A phenylalanine ring stands out on one of the target's helices, with greasy isoleucines beside it and positively charged side chains nearby. The target is a DUF7793 domain-containing protein from Bacteroidota, possibly just one domain of it, and the binder is a 113-residue nanobody. Every structure and binding effect here is computed, and none has been measured.

Target sequence: MKKIITKTAEFSLDKRGFLKIVFLNNTEDIDESEVNIHIKAAGEIAGYSKLAVLADVRLGSHSIDKKAKEMIATYNMKKAEAIIINSLAHRIIGNFYLKLSKRMNKNFPVKLFLNEKEAIQWLLTYV

Starting nanobody: DVQLVESGGGLVQPGGSLRLSCAASESSFSNFDYAWYRQGPGEQRELVAVITDDGDPEYADSVKGRFTISRDNAKNMVYLLMSNLRPEDTAVYYCNRLFRGPWGQGTQVTVSS

A model of the two together, with the target as the first chain:
């Protein structure tokens, strides 16, 4: 099974057909360079096609700068995105991401979840 | 490393007000979200308020309506105006980028009659 690990996240293809991104338990920043690395990793894992995406941020404590936030919000090679959170801070950032993504006219659904099972159940309707 | 210096804490009676200040020494201050956290005796550190790089504030439910976070990008400052203080607001208050450690010394706020 192919995996790509960056400073902040691990990328893999789940056998159920979605891109899985697990944020690492560290405090590395996410800047423009790291987002470019994320985009390349996603493309290599996904074969440069749109996939449903599971983003597990529960272990992550990564500060994201303004440019990186804009790059993430404009990236649209996703069928849907489920984000697994476990804190108020993650919910606040997730909600700002949803707001920014709406402003950028993204056309795929994004939803926040408090547990993995519900996130995967929802995400599989888009595989 | 980012250096952040918190100040403005002190002893205050219930119902009183304090303004906390956070001086950041990083050139990219305007690019980041900042937050105030607090840790009471024997408690885990908890998020109190967030202010985004664009100046949008959000608050923990326990302080909404009583605390106001703000920032001054020209001075690299983050502020927390605390009003109607209660004994349960007693804690060491820390400023940092959202999701960033390590932590500074913080500033002690004690609300007691």
């Amino acid at each position: 099974m192919k995996k790509i690990i960056t400073k902040t996240a691990e990328f893999s293809l789940d056998k159920r057909g979605f891109l899985k991104i697990v944020f690492l338990n560290n405090t590395e920043d996410i800047d423009e360079s790291e987002v470019n690395i994320h985009i390349k990793a996603a493309g290599e894992i996904a074969g440069y096609s749109k996939l449903a995406v599971l983003a597990d941020v529960r272990l992550g404590s990564h500060s994201i700068d303004k440019k990186a936030k804009e790059m993430i919000a404009t990236y649209n090679m996703k069928k849907a995105e489920a984000i697994i959170i476990n804190s108020l801070a993650h919910r606040i950032i997730g909600n700002f991401y949803l707001k920014l993504s709406k402003r950028m006219n993204k056309n795929f659904p994004v939803k926040l979840f408090l547990n993995e099972k519900e996130a995967i159940q929802w995400l599989l309707t888009y595989v | 490393d980012v250096q952040l210096v918190e100040s403005g804490g002190g002893l205050v009676q219930p119902g009183g007000s304090l303004r906390l200040s956070c001086a950041a020494s990083e050139s990219s201050f305007s690019n980041f979200d900042y937050a105030w956290y607090r840790q009471g005796p024997g408690e885990q550190r908890e998020l109190v308020a967030v202010i985004t790089d664009d100046g949008d504030p959000e608050y923990a439910d326990s302080v909404k309506g009583r605390f106001t976070i703000s920032r001054d990008n020209a001075k690299n400052m983050v502020y927390l105006l605390m009003s109607n203080l209660r004994p349960e607001d007693t804690a060491v208050y820390y400023c940092n980028r959202l999701f960033r450690g390590p932590w500074g010394q913080g500033t002690q706020v004690t609300v007691s009659s």

Numbering runs sequentially along each chain, without an antibody scheme. The ring is the target's F96, and the binder's CDR2 lies across it and neighboring I92. Aspartates in CDR1 and CDR2 pair with target K66 and K69, while CDR3 reaches target A89, H90, I93 and the loop around S63. Each variant makes substitutions in the running best, which begins as this starting nanobody.

The predicted outcome of D33->R in CDR1 with D53->Y in CDR2 is a large loss, and the starting design stays. Both aspartates form salt bridges to target K69, and D53 also pairs with K66. The variant cannot be placed reliably on the target, plausibly because it removes both acids and brings a positive charge toward the lysines.

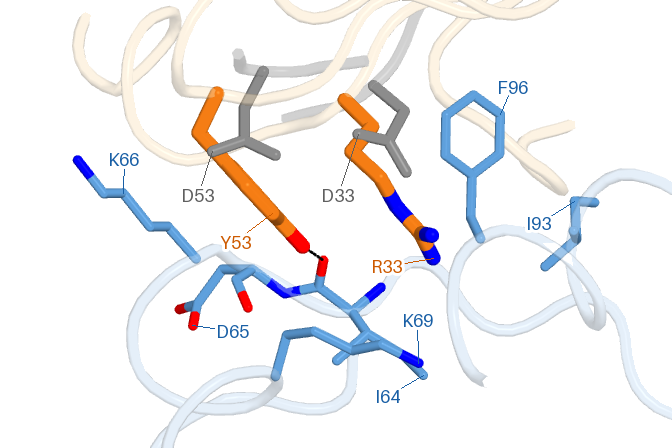
Binder substitutions D33->R and D53->Y near target K66, K69 and F96, with old side chains gray, new ones orange and target residues blue. Throughout, dashed lines are the polar contacts of just the one model drawn; the description keeps to bonds found in a majority of the models.

The variant with D54->E and D56->V in CDR2 and F99->L in CDR3 is predicted to roughly keep its affinity, so nothing is carried forward. The longer E54 trades target K66 for R103, and binder D53 loses its K66 bridge. V56 still rests on target F96, while L99 keeps the phenylalanine's contacts except target H62.

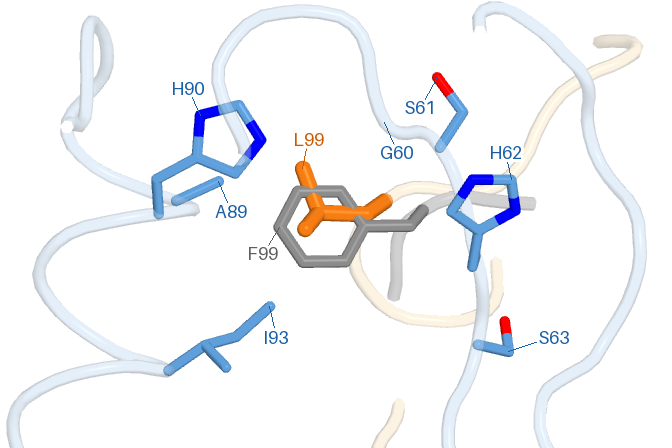
Binder F99->L beside target S61, H62, A89, H90 and I93.

With F32->Y and D33->F in CDR1, plus F99->Y, modelled affinity is higher, and this becomes the running best. Y32 still lies against target I64 and D65. F33 gives up the salt bridge to lean on target K69, I93 and F96, and Y99 adds hydrogen bonds to target H90, including its backbone. These gains may outweigh losses elsewhere, such as binder L98's backbone hydrogen bond to target S63, but no single substitution can claim the credit.

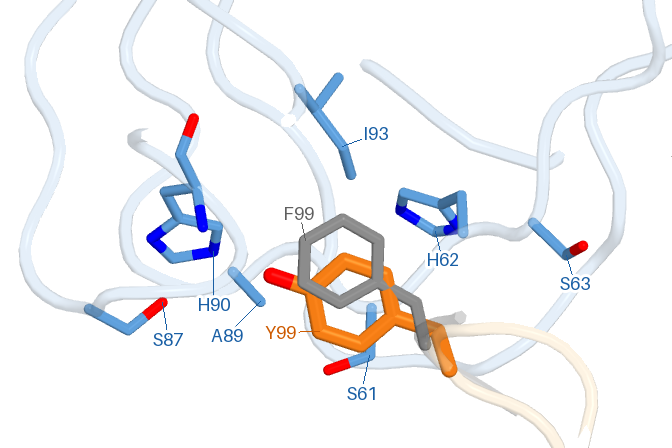
Binder F99->Y among target S61, H62, A89, H90 and I93.

For N31->D and F33->D, both in CDR1, the prediction is unfavorable, and neither is kept. D31 holds the backbone hydrogen bond to target K66 but loses its packing there. D33 recovers the K69 salt bridge at the expense of target I93 and F96. Binder Y32 also leaves target I64, so in this setting new charge pairs seem not to repay the lost packing.

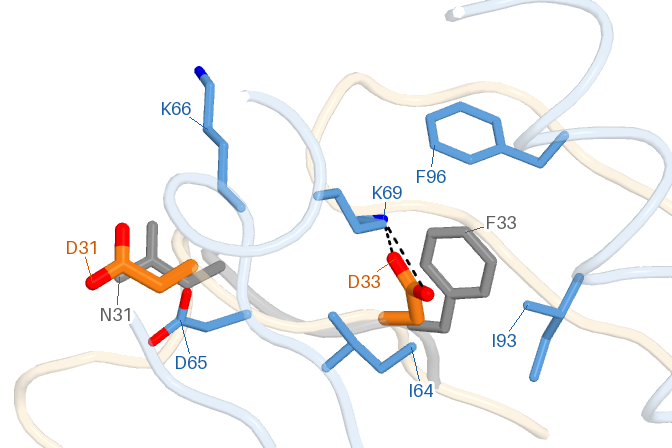
Binder N31->D and F33->D near target K66, K69, I93 and F96.

Per the model, combining N31->F, Y32->A and the CDR3 substitution R100->I probably impairs recognition severely, and the set is dropped. No dependable complex emerges. R100 has no steady partner in the running best, so suspicion falls on CDR1, where alanine removes the ring covering target I64 and D65 and phenylalanine adds bulk beside K66.

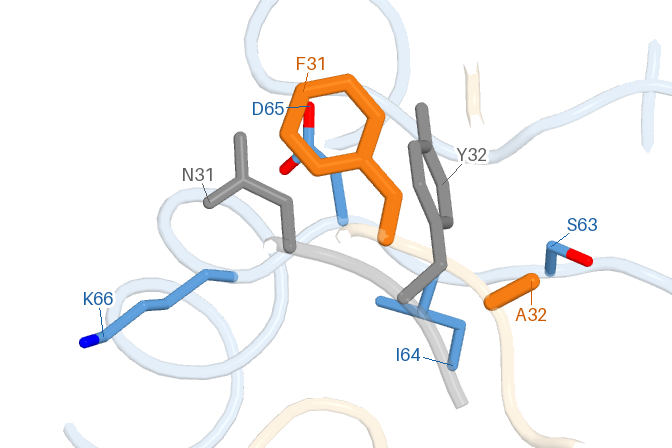
Binder N31->F and Y32->A by target S63, I64, D65 and K66.

The variant carrying F33->L and D53->G looks like a far worse binder in the prediction and is set aside. Its position on the target is uncertain. Leucine offers less surface than the ring to target I93 and F96, and glycine removes the acid paired with K69, either of which could matter.

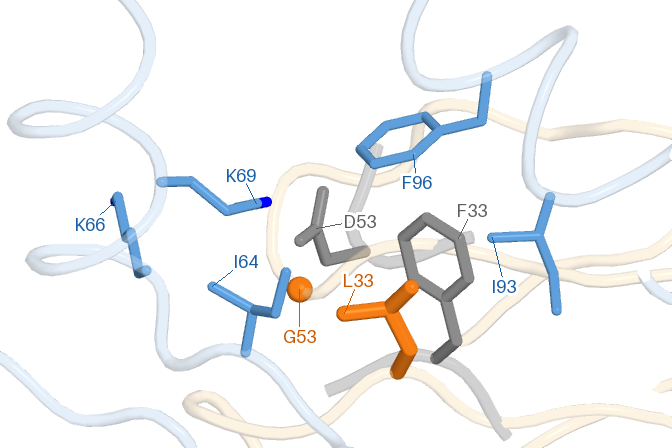
Binder F33->L and D53->G near target K66, K69, I93 and F96.

Making F33->Y, Y99->L and R100->K brings a large predicted loss, leaving the running best unchanged. Y33 no longer reaches target I93, and L99 gives up target H62 and the hydrogen bonds to H90. K100 gains a salt bridge to target D29 and a hydrogen bond to the T27 backbone, apparently without compensating. Leucine at 99 was tolerated earlier, so it may not be the sole cause.

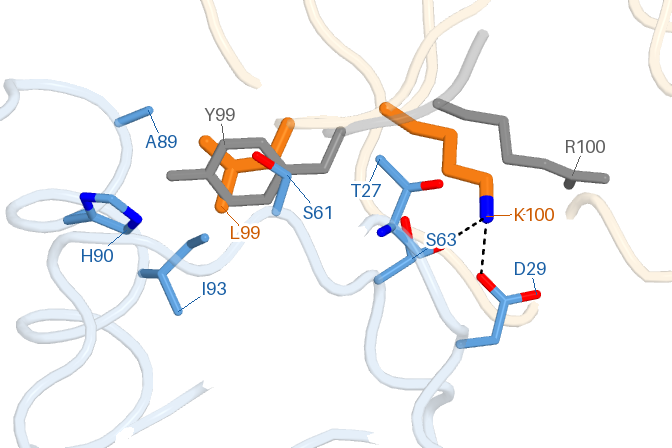
Binder Y99->L and R100->K with target T27, D29, S61, H90 and I93.

The variant with Y59->V in CDR2 and L98->D and Y99->H in CDR3 is expected to lose much of its affinity and is discarded. The model settles on no clear arrangement. Y59 only grazes target L88, but L98 sits against target A89 and I93, a nonpolar surface where an aspartate would shed water without finding a countercharge.

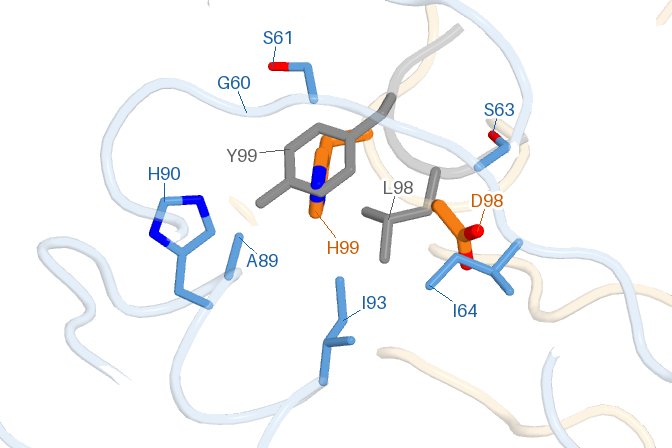
Binder L98->D and Y99->H near target S61, A89, H90 and I93.

With N31->D, D54->E, E58->R in CDR2 and Y99->F, computed affinity is higher, and all four enter the running best. D31 adds a backbone hydrogen bond to target K69. E54 keeps its R103 salt bridge and exchanges target K66 for K99. R58 stays against target I92, despite bringing like charge near that same lysine. Binder F99 keeps its packing without the H90 hydrogen bonds, suggesting they are dispensable, and binder L98 regains its backbone bond to target S63.

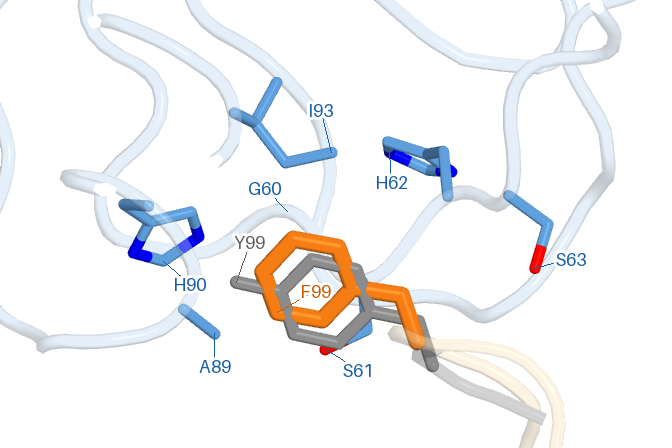
Binder Y99->F among target S61, H62, A89, H90 and I93.

For R58->L, Y59->W, L98->D and F99->V together, the forecast is strongly unfavorable, and none survives. The modelled placement is unreliable, so the cause is open. Aspartate again replaces the leucine facing target A89 and I93, and valine is probably too short to span target S61 to I93 as the ring does.

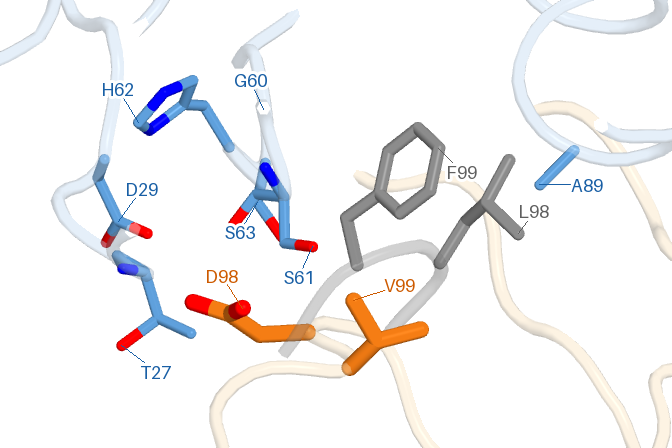
Binder L98->D and F99->V, laid onto the earlier design's pose, near target S61, H62, S63 and A89.

According to the model, F33->D with L98->F probably impairs recognition greatly, and the running best stands. D33 swaps its packing on target I93 and F96 for the K69 salt bridge. F98 keeps the leucine's contacts and adds target I92. Binder D31 loses its K66 packing and K69 hydrogen bond, and binder E54 leaves target F96, though these changes hardly explain so large a drop.

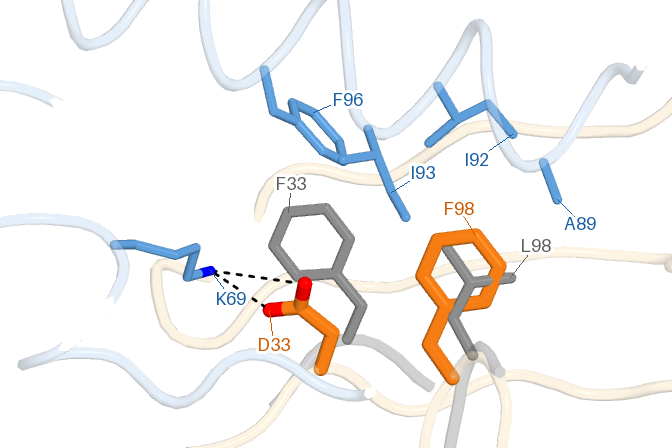
Binder F33->D and L98->F with target K69, A89, I92, I93 and F96.

The variant combining D31->R, V50->F in CDR2, F99->L and G101->K in CDR3 looks like a much poorer predicted binder and goes no further. It has no trustworthy fit to the target. Arginine may be repelled by target K66 and K69, and phenylalanine may crowd target I92 where valine fits.

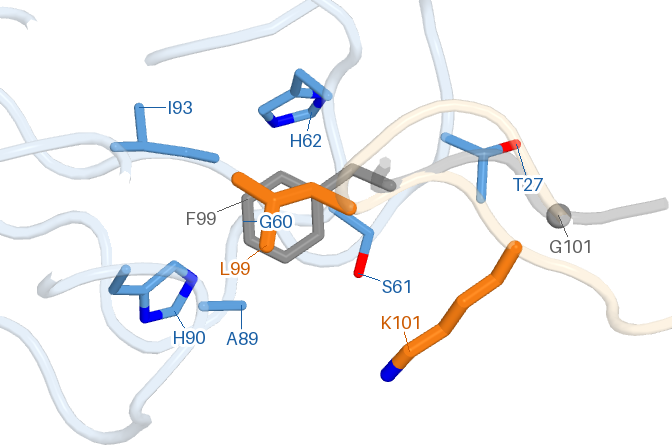
Binder F99->L and G101->K near target T27, S61, H62, H90 and I93.

The computed result of F33->P with E54->D is a large loss, so both are dropped. The model cannot position this variant with confidence. Proline removes the ring lying on target I93 and F96 and constrains the CDR1 backbone. Aspartate shortens the reach toward target K99 and R103, but it served in earlier designs, making proline the likelier culprit.

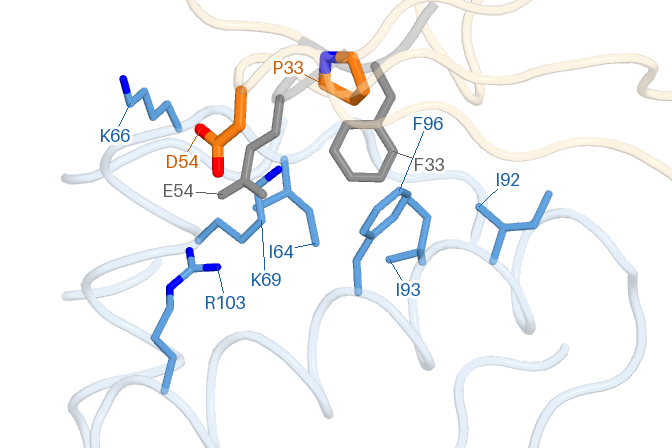
Binder F33->P and E54->D near target K69, I93, F96 and R103.

The variant with Y32->F, F33->N and D56->G is predicted to lose affinity sharply and is not adopted. No convincing complex forms in the model. F32 was already present at the start, which points toward the other two: N33 offers neither a ring nor a charge, and G56 removes a salt bridge to target K99.

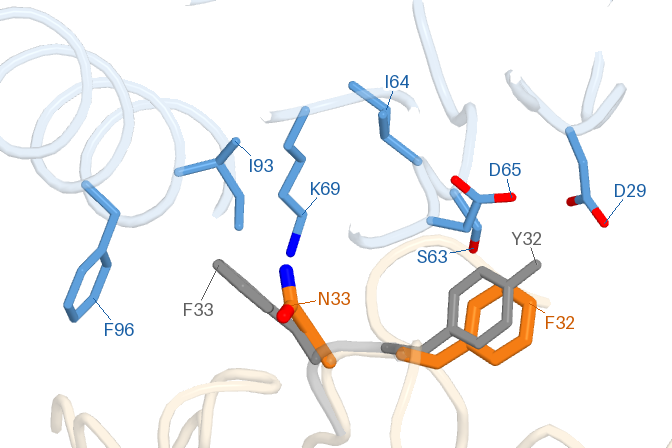
Binder Y32->F and F33->N near target I64, D65, K69 and F96.

With F33->D, T52->N in CDR2 and L98->F, predicted affinity is higher, giving a new running best. D33 pairs with target K69 and F98 adds target I92, just as in the much poorer variant that had only those two substitutions. T52->N therefore makes the difference in this background, although asparagine touches target F96 just as threonine does. Binder D53 regains target K66 and binder D56 now meets F96, hinting that CDR2 sits differently.

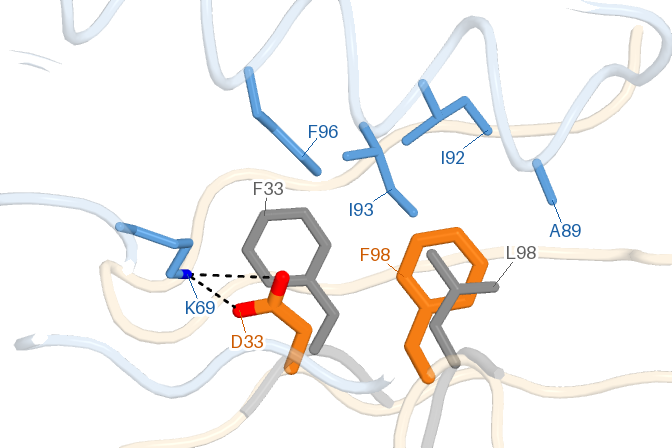
Binder F33->D and L98->F beside target K69, A89, I92, I93 and F96.

For Y32->H, V50->W, E54->D and F98->Y, the modelled effect is strongly unfavorable, and the running best is retained. H32 adds a hydrogen bond to target S63, and D54 switches from target R103 to K66. W50 shifts from target I92 to I93 and F96. Y98 abandons target A89, I92 and I93 for T27, S61 and S63, losing its backbone hydrogen bond. The bulky tryptophan or the new hydroxyl may be pushing CDR3 off the hydrophobic patch.

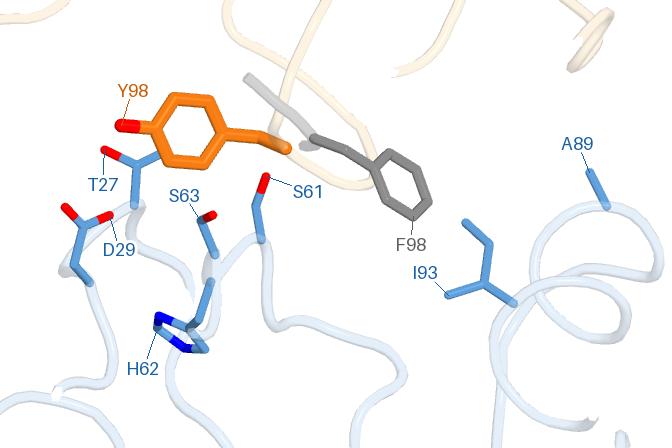
Binder F98->Y with target T27, S61, S63, A89 and I93.

Per the model, Y32->D, D33->E, N52->I and the CDR3 substitution R97->N probably damage recognition badly, and none is kept. The binding arrangement is unresolved. D32 puts an acid beside target D65, N97 forfeits the salt bridge to target D29, and I52 displaces the helpful asparagine, so there are several suspects.

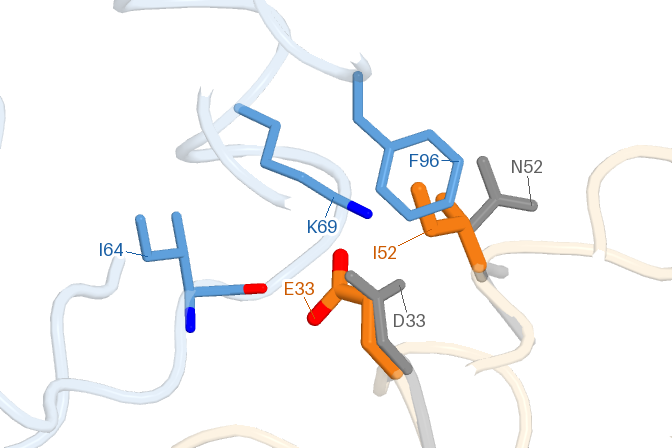
Binder D33->E and N52->I, laid onto the earlier design's pose, near target I64, K69 and F96.

The variant with Y32->W and G101->T looks like a better binder in the prediction and becomes the running best. Tyrosine here touches only target D65, whereas the broader tryptophan covers D29, S63, I64 and D65. T101 merely brushes target T27. Binder F99 gains target H62, while binder F98 loses I93. Tryptophan seems the likelier source of the gain, though it is not tested alone.

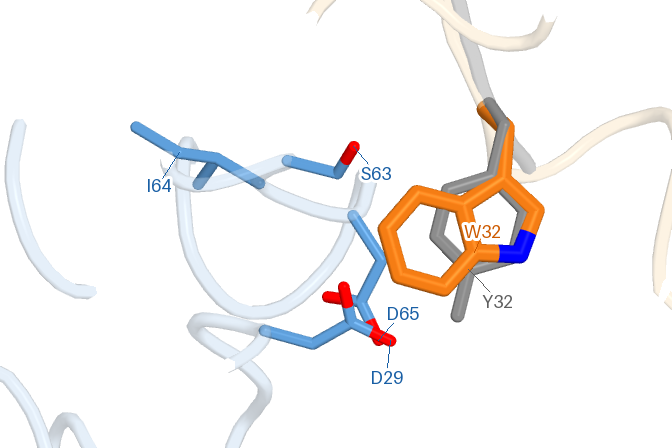
Binder Y32->W against target D29, S63, I64 and D65.

That variant is the best overall, predicted to bind far better than the start, with a confidently modelled interface. Its net substitutions are N31->D, F32->W, T52->N, D54->E, E58->R, L98->F and G101->T.

Final nanobody: DVQLVESGGGLVQPGGSLRLSCAASESSFSDWDYAWYRQGPGEQRELVAVINDEGDPRYADSVKGRFTISRDNAKNMVYLLMSNLRPEDTAVYYCNRFFRTPWGQGTQVTVSS

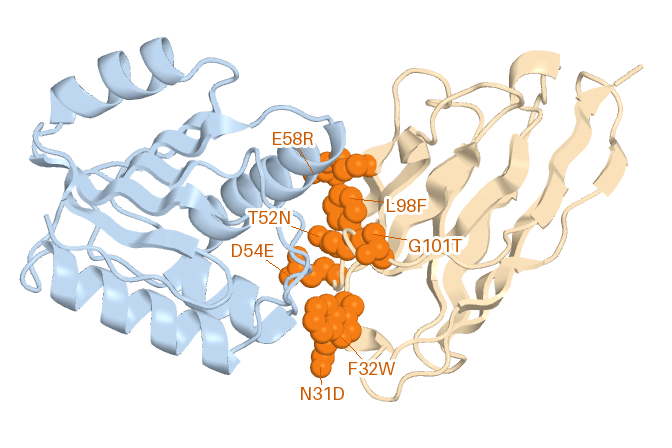
The whole final complex, with the target pale blue, the binder pale orange and side chains that differ from the start as orange spheres.

For this target, the predictions favor aromatic packing flanked by acids. Binder position 32 suits a large ring against the target's S63 to D65 loop. Position 98 suits leucine or phenylalanine on the patch around target A89, and 99 suits phenylalanine or tyrosine by H90 and I93. Binder L47, a compact V50 and R58 cover target L88, A89 and I92, with N52 against F96.

Around that core, the favored acids are binder D53 for target K66 and K69, E54 for R103 and D56 for K99. Binder D31 holds target K66 through its backbone, and binder R97 pairs with target D29. Position 33 depends on its surroundings: phenylalanine can supply packing, while aspartate supplies a K69 salt bridge and fares best alongside N52.

The predictions argue against positive charge at binder 31 or 33, loss of the acid at 53, small or charged residues at 32, bulky rings at 50 and aspartate at 98. Those warnings come from combined substitutions, so each is an inference about which change does the harm.